Student: A lone tyrosine stands among the aliphatic and acidic side chains of this site. What protein is it on?

Tutor: A PqqD family peptide modification chaperone from Pontixanthobacter, possibly just one domain. Every structure and binding effect here is computed by a model, not measured.

Student: The target reads: MSAIRKASGEFIETDVDDETIIVSLASGELFSVKETGLAIWKLIDGSRDRGQLITALSAAYSVDETEIAYDIDAFLTDAARAGLLA

The starting minibinder reads: SDEIEEIIKQLQELLKNPKGRKKLKEIVDVFEEAEEETEEEDIKEAIEEAIERLEEEEKDEEGKELLRLLRKLFKIKPDAFRFKLKKPKKN

The predicted pose of the binder on its target:
Amino acid sequence: MSAIRKASGEFIETDVDDETIIVSLASGELFSVKETGLAIWKLIDGSRDRGQLITALSAAYSVDETEIAYDIDAFLTDAARAGLLA
Amino acid sequence: SDEIEEIIKQLQELLKNPKGRKKLKEIVDVFEEAEEETEEEDIKEAIEEAIERLEEEEKDEEGKELLRLLRKLFKIKPDAFRFKLKKPKKN
């Protein structure tokens, strides 16, 4: 399984307060990424596959891997559909 | 796609300035509130009304340009104005 990477160059992002606003260059879609989604987004740096993301966030939030996996899978699905992942 | 790319380039210029980034967040907050208060099938209309209201109230030239660019994006892809990558949950 390959490390998950952001499609750098396919979106812009800007940090404001406790969130990041992302605009897809391909679709023009706007996303407000906060809370758990922002934690996931910040960990996608090309060094972790899906399982490693789950393990890292499970440890960081002290929650069962099964519980956080739902959130991570939903996030990755949405991000991939929006063209944000390589 | 070329039109969207041009709009995004202009957005990037405005967002180099911290004031522009703050203004964008203020605008997005209004859109999120309008979306939250509205039935799914009416969200497009609610966003359009929010843009119109913001355009009438905005006095800052940077804010006016941001709204102009967002209106152009909205006209090209109105169904793509979804403001959360994932719905937030309470901890």

What comes of lysine in place of its Gly63 and valine in place of Phe83?

Tutor: The start has no reliable placement, so neither old residue has known partners. Predicted affinity rises, giving a new reference. Val83 grazes the target's Leu30 and Ser32, while Lys63 finds no lasting partner; such sparse contacts don't explain the gain.

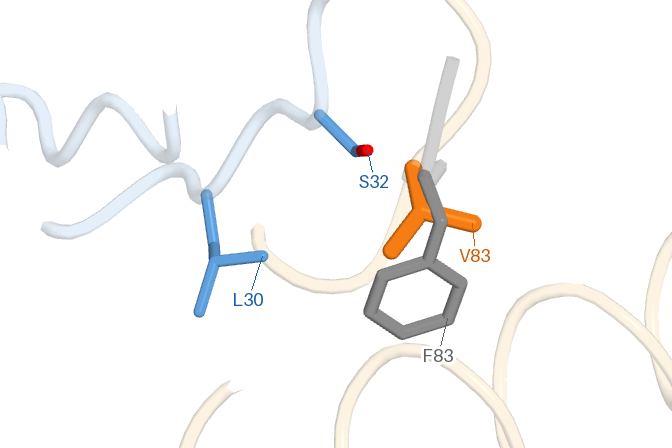
Valine in place of Phe83 near target Leu30 and Ser32, with old side chains gray, new ones orange and target residues blue. Here and below, any dashes link polar atoms that lie close in one sampled model; the description keeps to bonds found in a majority of the models.

Student: Next, lysine in place of Arg21 and phenylalanine in place of Leu73?

Tutor: Arg21 hydrogen-bonds to the target's Thr14, and Leu73 rests on its Gly28. Predicted affinity falls, and the binder cannot be placed confidently. The ring may crowd that spot, but the edits aren't separated.

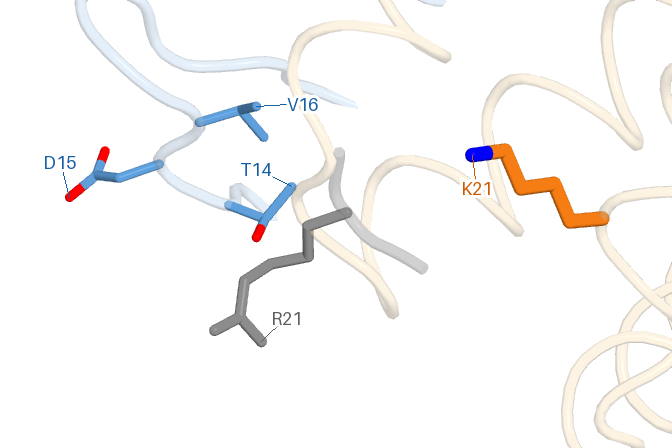
Lysine in place of Arg21, overlaid on the earlier pose, near target Thr14 and Val16.

Student: Alanine in place of Gln12, with phenylalanine in place of Lys25?

Tutor: Gln12 meets target Ile12; Lys25 lies along target Val16 and Asp17 and pairs with Glu19. This variant's predicted affinity falls, and its pose is uncertain. Removing a positive charge from that acidic patch plausibly contributes.

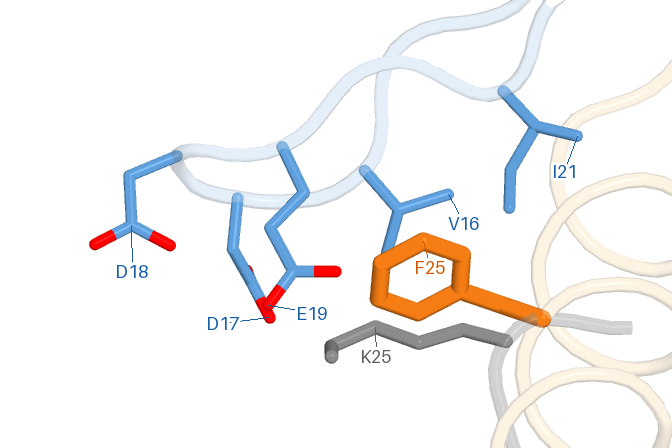
Phenylalanine in place of Lys25, near target Val16, Asp17 and Glu19.

Student: And tyrosine in place of Asp29, alone?

Tutor: Asp29 sits near the like charge of target Glu19. Predicted affinity falls, with no dependable pose. Perhaps the ring's bulk costs more than removing the repulsion saves.

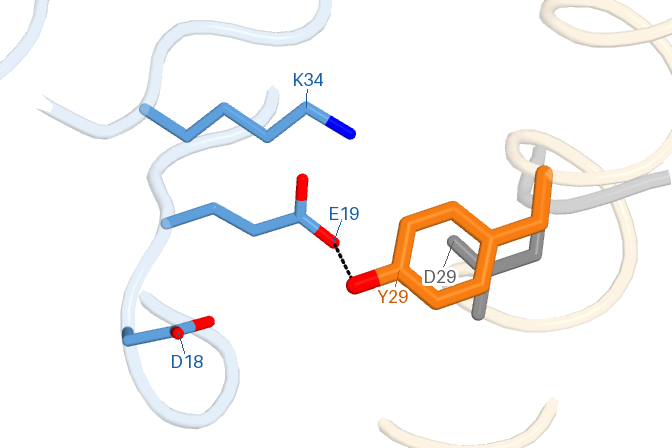
Tyrosine in place of Asp29, near target Glu19 and Lys34.

Student: Valine in place of Leu73, and glutamate in place of Lys89?

Tutor: Leu73 touches target Gly28; Lys89 has no regular partner. Predicted affinity holds steady, so the reference stays. Valine keeps the contact, suggesting a smaller side chain suffices. A backbone hydrogen bond between Glu89 and target Asp71 brings no net benefit.

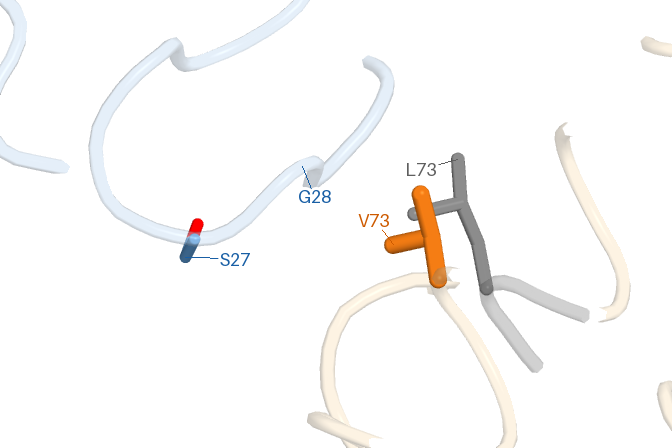
Valine in place of Leu73, near target Ser27 and Gly28.

Student: What about valine in place of Ile8?

Tutor: Ile8, in the first helix, nestles against target Val23 and Leu25. Predicted affinity rises sharply, and this becomes the reference. Valine keeps both partners and adds Ile12, although binder Arg21 loses its hydrogen bond. One carbon fewer probably lets the helix seat better on this hydrophobic patch.

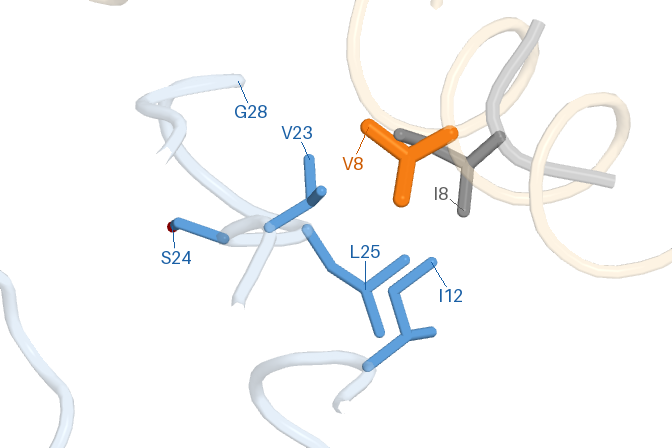
Valine in place of Ile8, near target Ile12, Val23 and Leu25.

Student: Phenylalanine in place of Ser1, plus aspartate in place of Lys22?

Tutor: Ser1 skims target Ala26; Lys22 leans on target Val16 and forms a salt bridge with Asp17. Predicted affinity falls steeply, leaving no trustworthy pose. Turning attraction into repulsion is the likelier cause, though the phenylalanine may contribute.

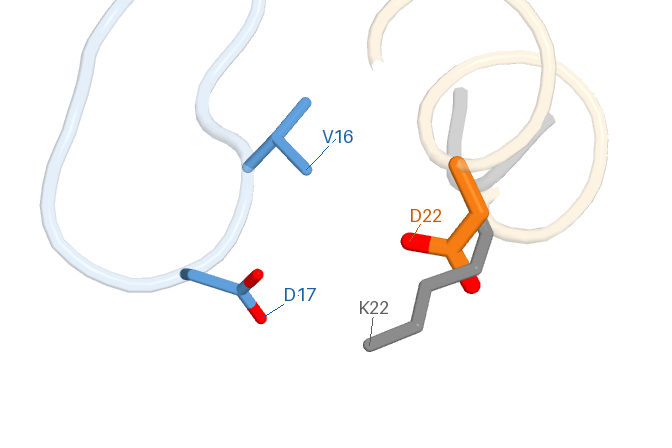
Aspartate in place of Lys22, near target Val16 and Asp17.

Student: Leucine in place of Lys90?

Tutor: That tail lysine has no consistent contact. Predicted affinity is essentially unchanged. Leucine reaches target Thr36, Tyr61 and Ile68, and binder Pro88 meets target Ile40, but extra packing on a probably mobile tail may count for little.

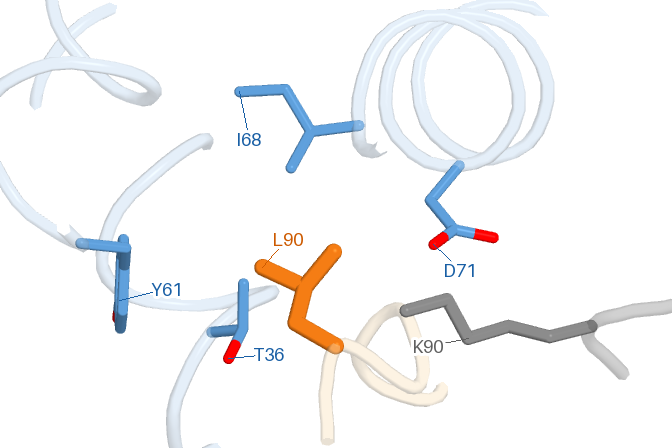
Leucine in place of Lys90, with the old binder overlaid on the new pose, near target Thr36, Tyr61 and Ile68.

Student: Lysine in place of Arg21 again, now with glycine in place of Lys87?

Tutor: Arg21 rests on target Thr14, while Lys87 holds nothing steadily. Predicted affinity rises, and both edits are kept. Lys21 shifts to target Val16, and Gly87 lightly brushes the target's helices. Binder Phe81 gains target Leu30, and binder Pro88 and Lys90 engage target Thr36. Glycine's flexibility may let the tail settle, though neither edit is tested alone.

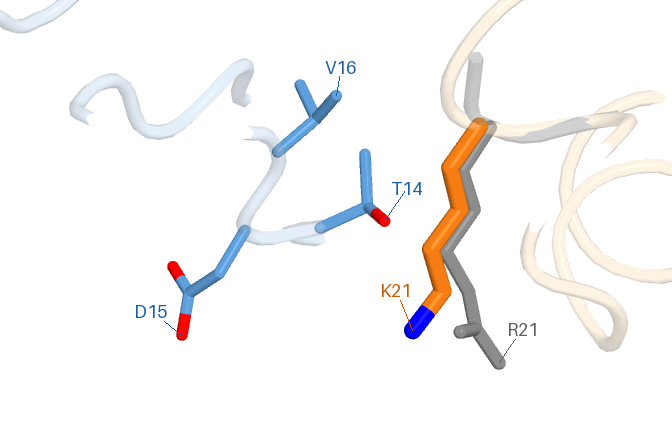
Lysine in place of Arg21, near target Thr14 and Val16.

Student: Serine in place of Lys21, and asparagine in place of Asp29?

Tutor: Lys21 lies on target Val16, and Asp29 remains near Glu19. There is little change in predicted affinity. Serine hydrogen-bonds to target Thr14, and asparagine just reaches Glu19 and Lys34. Both positions seem to tolerate small polar residues, unless the effects cancel.

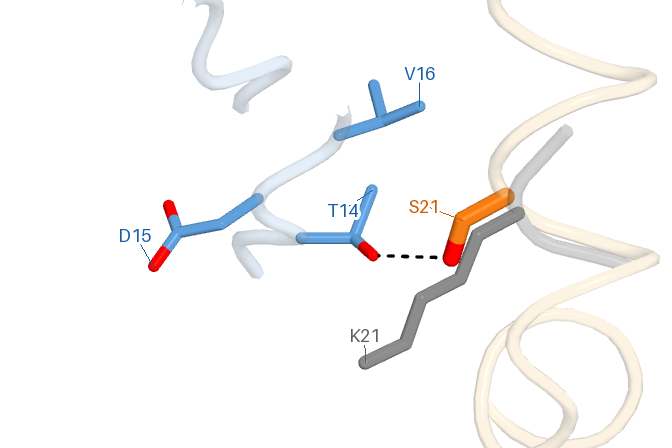
Serine in place of Lys21, near target Thr14 and Val16.

Student: Threonine in place of Lys21, with serine in place of Pro88?

Tutor: Lys21 has its Val16 contact; Pro88 fits against target Ile68 and Asp71, with a backbone hydrogen bond to Thr36. Predicted affinity falls. Threonine hardly reaches the target, Ser88 has no stable partner, and binder Phe81, Leu85 and Lys90 each lose a contact. Proline's rigid ring may have organized the tail.

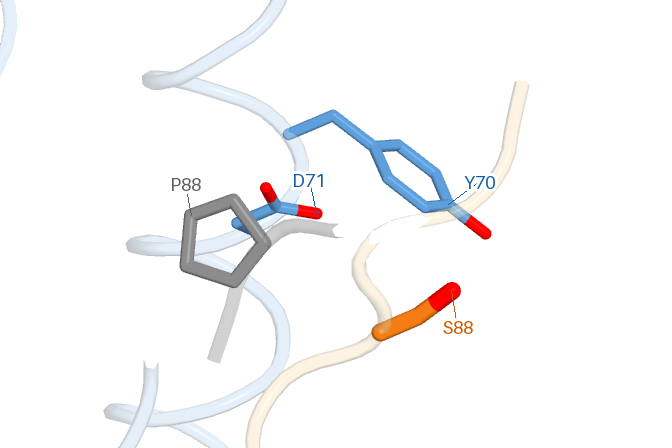
Serine in place of Pro88, with the old binder overlaid on the new pose, near target Tyr70 and Asp71.

Student: Methionine in place of Leu24, and alanine in place of Lys77?

Tutor: They touch target Ile21 and Glu29, respectively. Predicted affinity stays level. Methionine still covers Ile21, while alanine only grazes target Ser27. New contacts elsewhere, including a salt bridge from binder Asp29 to target Lys34, may offset that loss.

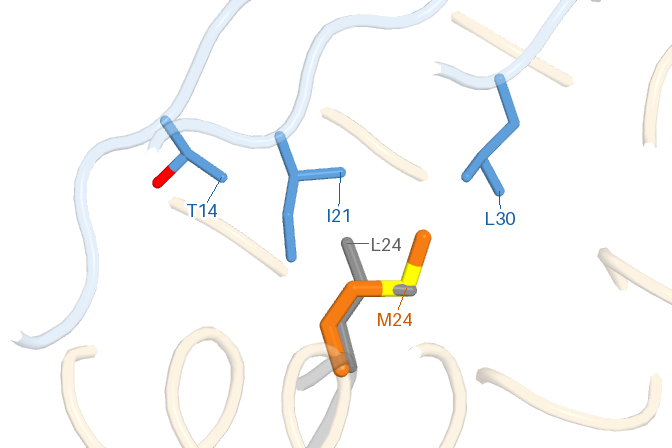
Methionine in place of Leu24, near target Ile21 and Leu30.

Student: Methionine in place of Val8, with glutamine in place of Glu32?

Tutor: Val8 occupies the hydrophobic patch. Glu32 lies near target Glu19, hydrogen-bonds to Ser32 and pairs with Lys34. Predicted affinity falls a long way. Glutamine keeps the hydrogen bond without the salt bridge. Methionine adds target Ser24, but binder Ile4 and Leu15 lose contacts, as though the longer side chain displaces the helix. Either edit could be responsible.

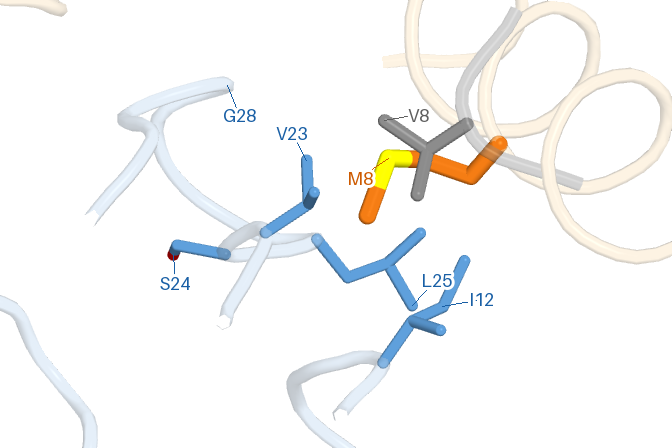
Methionine in place of Val8, near target Ile12, Val23 and Leu25.

Student: Leucine in place of Lys9, and methionine in place of Ala80?

Tutor: Lys9 scarcely meets target Leu25; Ala80 shares a backbone hydrogen bond with target Leu30. Predicted affinity rises, and the variant becomes the reference. Leu9 now presses on Leu25, and Met80 keeps the bond while covering Leu30. Both plausibly help by burying hydrophobic surface.

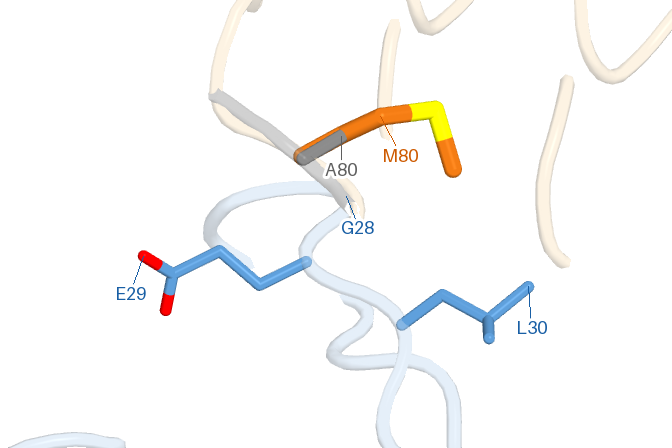
Methionine in place of Ala80, near target Glu29 and Leu30.

Student: Arginine in place of Lys21, with phenylalanine in place of Lys84?

Tutor: Lys21 contacts target Val16, and Lys84 brushes target Asp78. Here predicted affinity falls. Arginine adds Thr14, and the ring reaches the target's Phe31, Asp78 and Leu84, yet binder Pro88 loses target Thr36 and Ile68. The ring may pull the tail out of position.

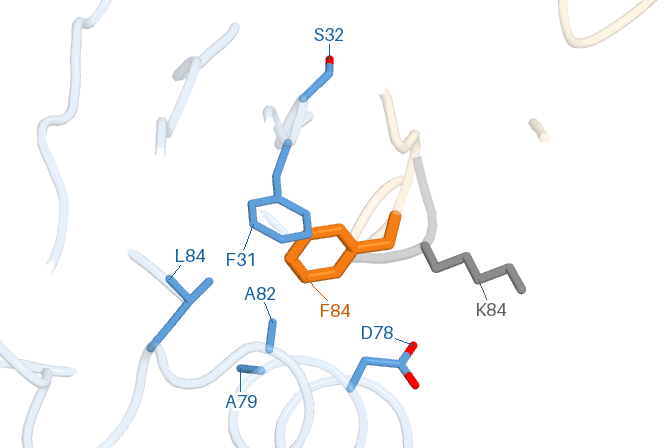
Phenylalanine in place of Lys84, near target Phe31, Asp78 and Leu84.

Student: Arginine in place of Lys22, and valine in place of Lys84?

Tutor: Lys22 pairs with target Asp17, and Lys84 skims Asp78. For this pair, predicted affinity falls. The salt bridge survives, but Val84 only grazes target Ser32, binder Leu85 loses target Ala79, and binder Lys21 trades Val16 for Thr14. Both variants replacing Lys84 loosen nearby tail contacts, so that lysine may matter indirectly.

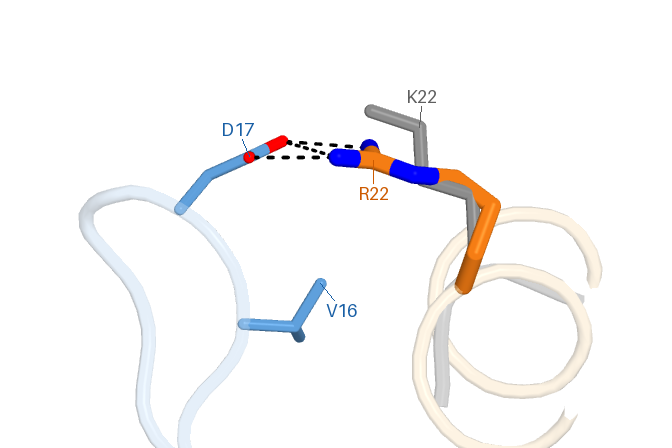
Arginine in place of Lys22, near target Val16 and Asp17.

Student: Which design is best overall?

Tutor: The reference carrying Val8, Leu9, Lys21, Lys63, Met80, Val83 and Gly87. Its modelled interface is confident, and its predicted affinity is far above the start's.

Its sequence: SDEIEEIVLQLQELLKNPKGKKKLKEIVDVFEEAEEETEEEDIKEAIEEAIERLEEEEKDEEKKELLRLLRKLFKIKPDMFRVKLKGPKKN

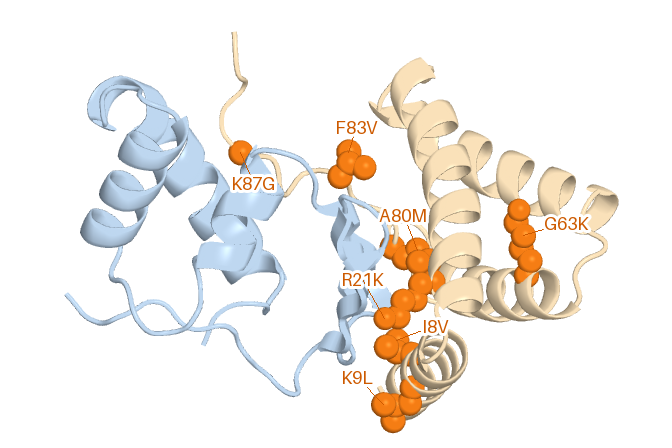
The final complex, with the target pale blue, the binder pale orange and side chains differing from the start as orange spheres.

Student: So what does this target want?

Tutor: The predictions favor compact valine at binder position 8 against target Ile12, Val23 and Leu25, the clearest single gain. They favor hydrophobic side chains at 9, 24, 28, 80 and 81, covering target Leu25, Ile21 and Leu30. Binder Lys22 and Lys25 suit the acidic Asp17 and Glu19, while binder Glu32 pairs with target Lys34. In the tail, Leu85 lies on target Phe31 and Phe75, followed by glycine at 87 and proline at 88.

They argue against tyrosine at 29 and, less firmly because those edits come paired, against bulk at 8, an acid at 22, rings at 25 or 73, and replacing Glu32, Lys84 or Pro88.